An antibody Fv against an HMA domain-containing protein

The surface covered by this binder lay mostly on the strands of an HMA domain-containing protein from Eubacteriales and extended onto neighbouring loops. It mixed hydrophobic and aromatic side chains with acidic, basic and neutral polar ones. All structures and binding effects described here were computed, and none was measured.

The target sequence was: MVIGEITLDIDEENKISLQQILGQLEGILQYQLKHRDVIVFYDSQRISYDQILETALQANYHISRFYVTEEEC

The starting antibody variable domains were: VH: QVQLVQSGAEVKKPGASVKVSCKGSGYTFTDAYMHWVRQAPGQRLEWIGEIDPELGTAYYNQKFKGRVTLTVDISASTAYMELSSLRSEDTAVYYCARLLTLEYFLKALDVWGQGTLVTVSS VL: DVVMTQSPLSLPVTPGEPASISCRSSQSLYLLLGRNYLNWYLQKPGQSPQLLIYGASKRFSGVPDRFSGSGSGTDFTLKISRVEAEDVGVYYCMQDFSDVDTFGQGTKVEIK

A model of the two together, with the target as the first chain:
Amino acid sequence: MVIGEITLDIDEENKISLQQILGQLEGILQYQLKHRDVIVFYDSQRISYDQILETALQANYHISRFYVTEEEC
Amino acid sequence: QVQLVQSGAEVKKPGASVKVSCKGSGYTFTDAYMHWVRQAPGQRLEWIGEIDPELGTAYYNQKFKGRVTLTVDISASTAYMELSSLRSEDTAVYYCARLLTLEYFLKALDVWGQGTLVTVSS
Amino acid sequence: DVVMTQSPLSLPVTPGEPASISCRSSQSLYLLLGRNYLNWYLQKPGQSPQLLIYGASKRFSGVPDRFSGSGSGTDFTLKISRVEAEDVGVYYCMQDFSDVDTFGQGTKVEIK
């Protein structure tokens, strides 16, 4: 399994709604909020980080930076 | 050798403000968040807040929100913490500390300044 | 805020003997892939804090191997296999899982 981690740096304060939206996607393993960061762990064989980004953008979140790493288990 | 050097001790009266400086050297200043932590006599360490030196965006412990302002001067590689409306309870040693990102996005305060004693007395 | 509770608060030790310090958090600090957002710091007398352990169990560079950290979730332990005179000071656990970083009360280790 290749576990991906994407960190989203977003400007909006309503991160709870984004968390709910992302949590409905197949392949999301865990997420955490820290300050302006939304950290999402995903199974890269079930979902890509591009799909995660697109979902956030379609929900009208402004993402100022993002970082992606993927690690084999 | 990464080093953080803070400004000297301050004595203030209640109601005044204090501004503590923290100069970083030995690393690219904008690569790491700067944290501020204080320690009153005989008390535990208490987190004040953090600042992203690249963007200038600060995040505060709600306990201090409205009285603390964190800023940076990138050209001087210096972070500042200003605490206003001082009370006797604000008497403490104030530390700056650099946040290092380690493997697996673990983070820790790896380098600390020497501390700045701020005494608030009437 | 996540409350960090250390025990004991005072730990007199004989040089060469082991020491063990407990830290408990009011909520889990665990994240996927075995990550725990729990750090240990030592503040020697008259000095600034210094990093010992990050991620609950990982020794920071330059820290002697007599220091080890363990635990997960809400229960964490710092062990010193053989206490030396230079190990005296106050040990703090700290979490950076939540938006507000918090420290334990501190455990003062001293030679008896």

Binder residues are labelled HC (heavy chain) or LC (light chain), and all others belong to the target. Numbering is sequential along each chain and follows no antibody scheme. Each variant was compared with the parent sequence, meaning the best design up to that point.

1. Once tyrosine stood in place of LC Arg35, in CDR-L1, the binder was predicted to hold the target about as before. The arginine had only grazed target Phe41, and the tyrosine found no lasting contact, so in this pose there seemed little to lose. The parent sequence kept its arginine.

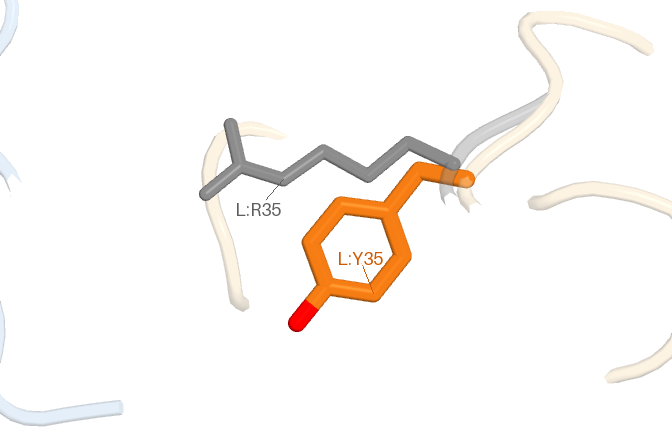
Tyrosine in place of LC Arg35, with the old side chain gray and the new one orange; target residues, blue in these close-ups, are too distant to appear here. Dashes in these pictures mark polar contacts in a single prediction; the description keeps to bonds found in a majority of the models.

2. Arginine in place of LC Leu32, also in CDR-L1, seemed unfavorable to predicted binding. The leucine had rested against target Leu29 while its backbone hydrogen-bonded to Gln30. The variant could not be placed reliably, so its contacts were unknown, but a long, charged side chain plausibly suited this hydrophobic spot poorly. Leucine stayed.

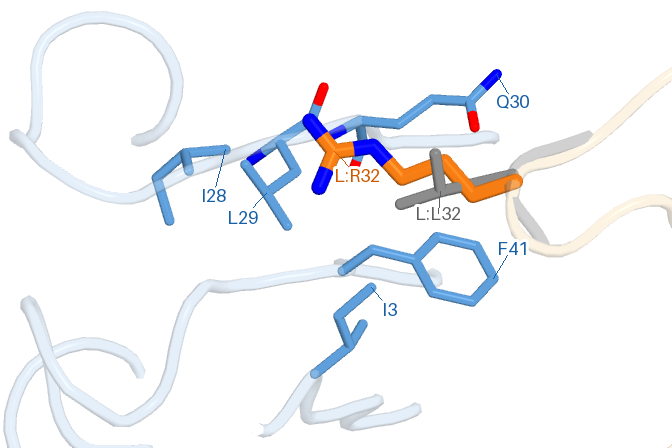
Arginine in place of LC Leu32, overlaid on the parent pose near target Ile3, Leu29, Gln30 and Phe41.

3. A mutation was made in CDR-H3: asparagine in place of HC Phe105. The outcome for predicted binding was a large improvement. Phenylalanine had lain against target Glu5 and Thr69, whereas asparagine packed against Glu5 and Tyr67 and hydrogen-bonded to the backbone of both. An amide can both donate and accept hydrogen bonds, which probably suited these strands better than a nonpolar ring did. The pose also shifted: HC Leu55 met Asp11, HC Thr101 met Tyr67, and HC Lys107 formed a salt bridge with Asp9, while some light-chain contacts with Gln30, Gln32 and Lys34 were lost. This variant became the parent sequence.

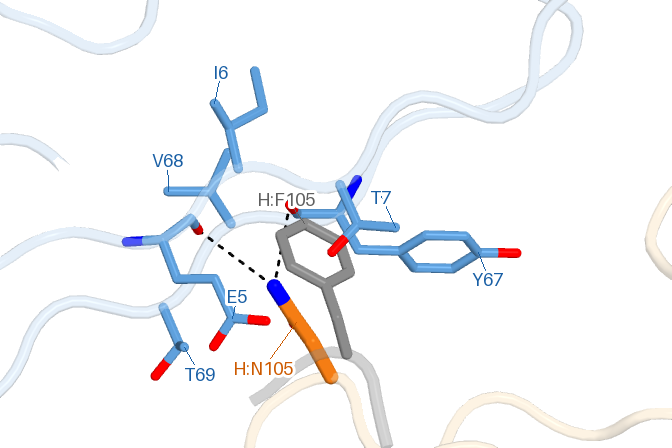
Asparagine in place of HC Phe105, with target Glu5, Thr7, Tyr67 and Thr69.

4. With leucine in place of LC Arg35, the prediction was for weaker binding. In the new parent sequence, this arginine formed salt bridges with target Glu5 and Glu71 and leaned on Phe41, so it apparently had more to lose than in the first variant. Leucine, shorter and uncharged, held no stable contact. The binder shifted, and HC Asn105 lost its hydrogen bond to the Glu5 backbone. The mutation was dropped.

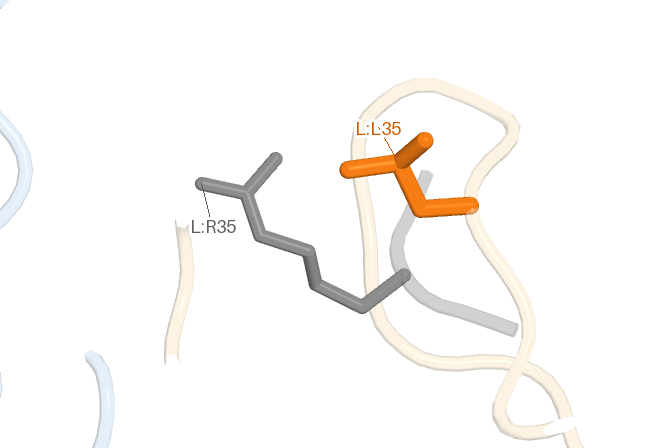
Leucine in place of LC Arg35, with no target residue near enough to draw.

5. Once glutamine was put in place of HC Leu99, in CDR-H3, the binder was predicted to bind more loosely. Leucine had only brushed target Arg36, and glutamine had no consistent partner, so direct contacts did not explain the decline. Nearby contacts rearranged, with HC Tyr104 moving from Glu71 to Tyr67 and HC Thr101 leaving Tyr67, which suggested that leucine helped shape the loop. It was retained.

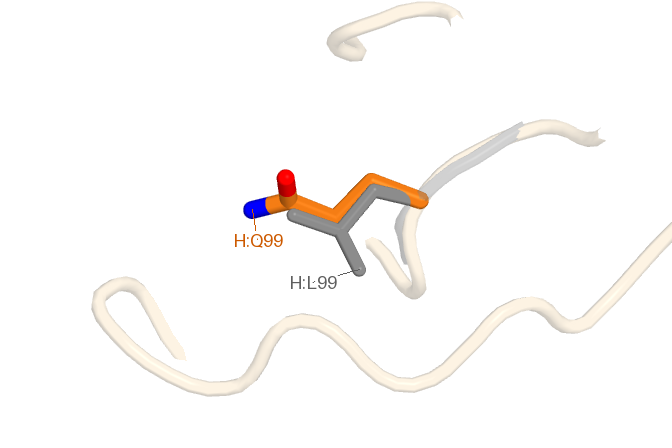
Glutamine in place of HC Leu99, with no target residue within drawing range.

6. Histidine in place of LC Asp99, in CDR-L3, appeared unfavorable to modelled binding. The aspartate had packed against target His35 and hydrogen-bonded to it through both backbone and side chain. Histidine scarcely reached that residue, probably because its bulkier ring could not reproduce the close fit. The parent sequence was unchanged.

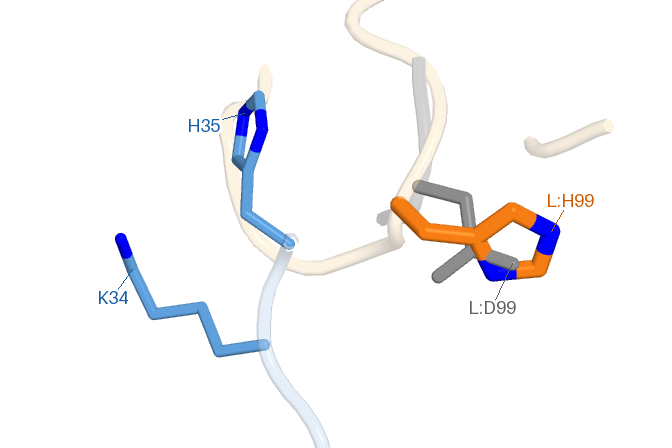
Histidine in place of LC Asp99, beside target Lys34 and His35.

7. The binder received valine in place of LC Leu32, and the outcome was a large decline in predicted binding. In the parent sequence, leucine lay against target Gln30 and Phe41, with a hydrogen bond from its backbone to Gln30. No trustworthy pose emerged for valine, which is hydrophobic but shorter and branched nearer the backbone. Together with the arginine result, this suggested that the site needed leucine's shape as well as its nonpolar character. Leucine stayed.

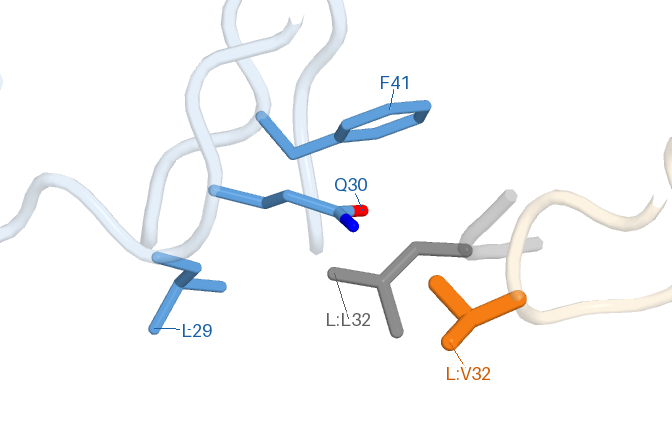
Valine in place of LC Leu32, overlaid on the parent pose near target Leu29, Gln30 and Phe41.

8. Histidine in place of LC Ser98, in CDR-L3, would on this prediction make binding weaker. Serine had skimmed target His35, and histidine only skimmed Gln32 and Lys34. The cost may have been indirect: the pose shifted, HC Asp52 came close to the similarly charged Asp9, and HC Asn105 lost its bond to the Glu5 backbone. The variant was set aside.

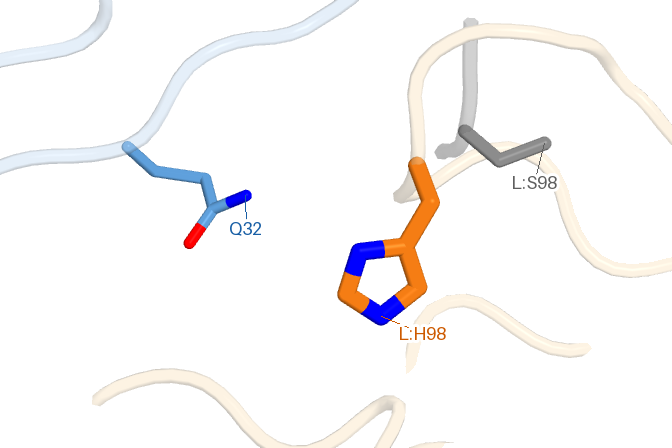
Histidine in place of LC Ser98, near target Gln32.

9. Once threonine stood in place of LC Ser98, the binder was predicted to bind more tightly. A glancing contact with target His35 gave way to an equally faint one with Lys34. Elsewhere, LC Leu31 regained its packing against Gln30 and LC Phe97 its backbone hydrogen bond to Gln32, while His35 lost its contacts with HC Glu50 and the LC Asp99 backbone. The small, branched threonine may have adjusted the loop in a way histidine could not, although this exchange of contacts did not clearly explain the gain. The variant, which also carried HC Asn105, became the parent sequence.

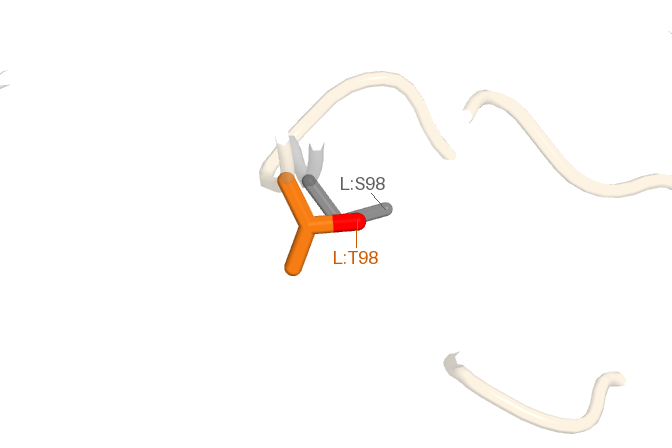
Threonine in place of LC Ser98, with no target residue close enough to show.

10. Lysine in place of LC Arg35 seemed strongly unfavorable to predicted binding. Arginine had bridged target Glu5 and Glu71 while resting on Phe41, but lysine engaged only Glu5. Positive charge alone was apparently insufficient in this pose. Arginine's broad, flat guanidinium group can span neighbouring carboxylates more readily than lysine's compact amino group. Arginine was kept.

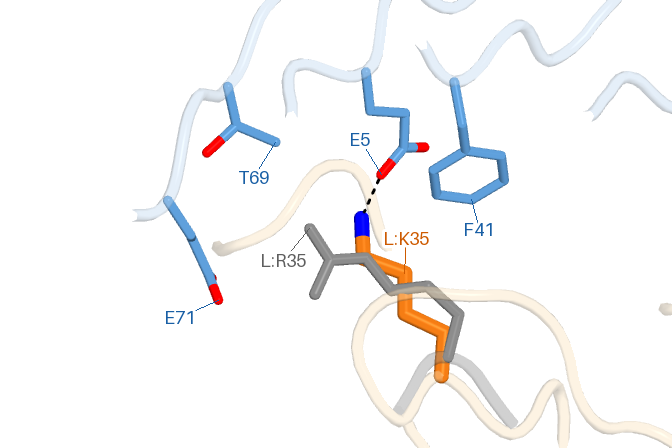
Lysine in place of LC Arg35, with target Glu5, Phe41, Thr69 and Glu71.

11. A mutation in CDR-H3 put glutamate in place of HC Tyr104. The result was a steep decline in computed binding. Tyrosine had packed against target Glu71, and its replacement set a negative charge beside that same acid, making repulsion a likely cause. Farther away, CDR-H1 lost contacts with Asp9, Arg36 and Arg65. The mutation was not carried forward.

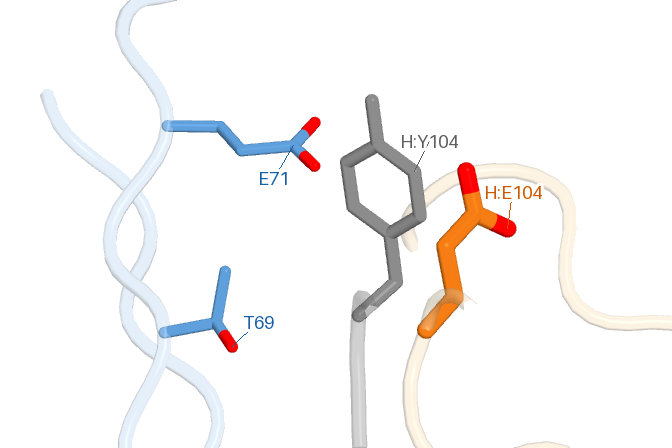
Glutamate in place of HC Tyr104, beside target Thr69 and Glu71.

12. Lysine in place of HC Tyr33, in CDR-H1, was predicted to make binding much weaker. The tyrosine had nestled against target Asp9, Arg36 and Arg65 and hydrogen-bonded to the Arg36 backbone. Lysine traded these for a salt bridge with Asp37, and HC Asp52 and HC Glu54 lost hold of Ser64. The new charge pair probably could not repay the loss of the ring's packing. Tyrosine remained.

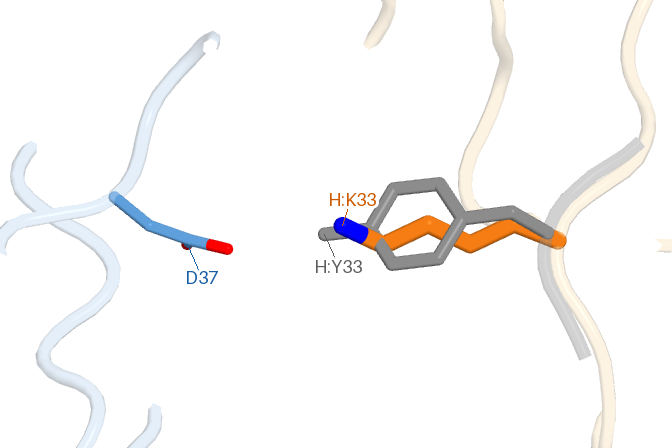
Lysine in place of HC Tyr33, near target Asp37.

13. Once glutamate was put in place of HC Asn105, the modelled binder held the target far more loosely. Asparagine had hydrogen-bonded to target Thr7 as well as the Glu5 and Tyr67 backbones, whereas glutamate made no persistent contact. Like the original phenylalanine, a charged glutamate side chain cannot donate a hydrogen bond, which may explain why both fared worse than asparagine. The parent sequence stood.

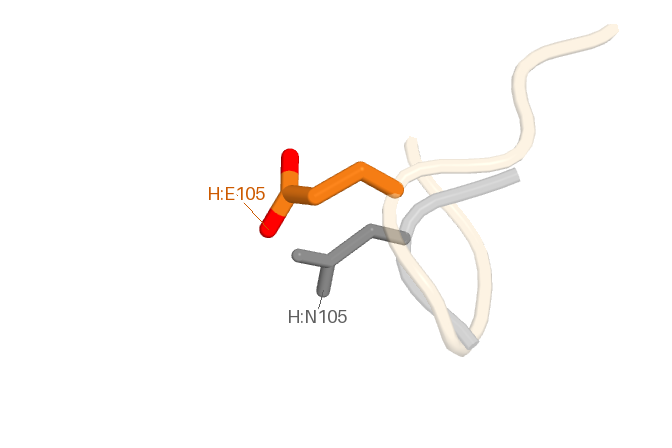
Glutamate in place of HC Asn105, with no target residue near enough to appear.

14. Proline in place of LC Asp99 appeared highly unfavorable to predicted binding. Aspartate had lain against target Lys34 and His35, hydrogen-bonding to both the backbone and side chain of His35. The proline variant's pose was too uncertain to interpret. Like histidine, proline lacks the small carboxylate that seemed to fit here, and it may also have strained the loop. Aspartate was retained.

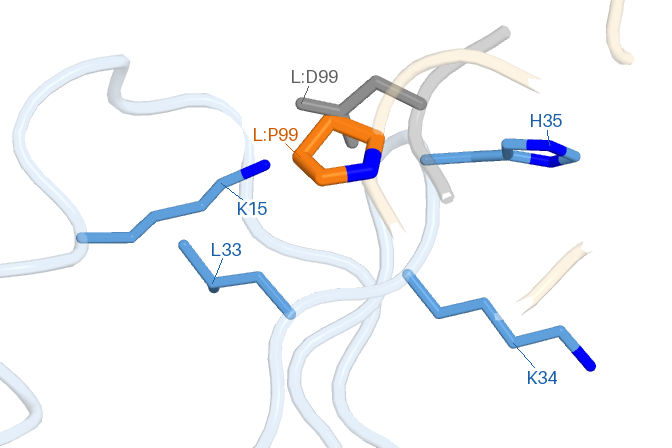
Proline in place of LC Asp99, with target Lys15, Leu33, Lys34 and His35.

15. The binder was given arginine in place of HC Tyr33, and the outcome for predicted binding was a large decline. Tyrosine's packing and hydrogen bond gave way to salt bridges with target Asp9 and Asp37, but the new positive charge also sat close to Arg36. As with lysine, CDR-H2 contacts with Ser64 were lost. Both results suggested that this patch of mixed charges suited a neutral aromatic side chain better than a basic one. The mutation was dropped.

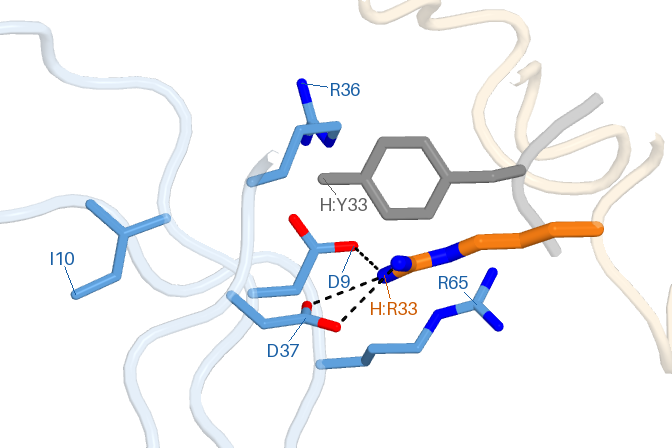
Arginine in place of HC Tyr33, among target Asp9, Arg36, Asp37 and Arg65.

The best design overall was variant 9, with asparagine in place of HC Phe105 and threonine in place of LC Ser98. It was predicted to bind far better than the starting design, and its interface was modelled with confidence.

Its sequence was: VH: QVQLVQSGAEVKKPGASVKVSCKGSGYTFTDAYMHWVRQAPGQRLEWIGEIDPELGTAYYNQKFKGRVTLTVDISASTAYMELSSLRSEDTAVYYCARLLTLEYNLKALDVWGQGTLVTVSS VL: DVVMTQSPLSLPVTPGEPASISCRSSQSLYLLLGRNYLNWYLQKPGQSPQLLIYGASKRFSGVPDRFSGSGSGTDFTLKISRVEAEDVGVYYCMQDFTDVDTFGQGTKVEIK

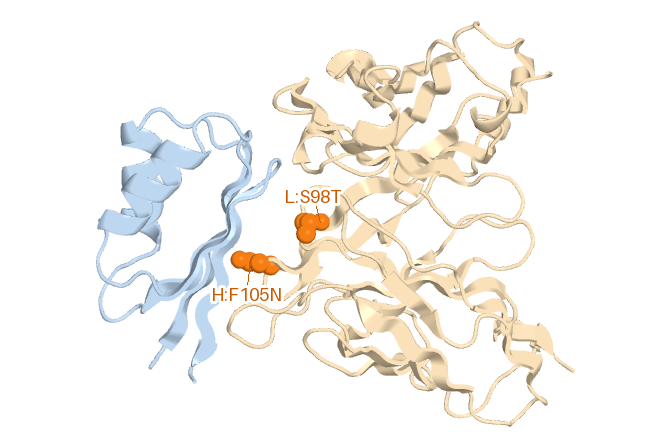
The whole final complex, with the target pale blue, the binder pale orange, and HC Asn105 and LC Thr98 as orange spheres.

Against this target, the predictions favored a small neutral amide at HC 105 to bond with the strand backbones at Glu5 and Tyr67 and, with that in place, arginine at LC 35 to span Glu5 and Glu71. They favored leucine at LC 32 against Leu29, Gln30 and Phe41, tyrosine at HC 33 among Asp9, Arg36 and Arg65, tyrosine at HC 104 against Glu71, and aspartate at LC 99 beside His35. Threonine at LC 98 and leucine at HC 99 were also preferred, perhaps for their effects on loop shape.

The predictions argued against glutamate at HC 104 or HC 105, basic side chains at HC 33 or LC 32, histidine at LC 98 or LC 99, and proline at LC 99. Even conservative mutations, valine at LC 32 and lysine at LC 35, carried large predicted costs, so side-chain shape appeared to matter alongside charge and hydrophobicity.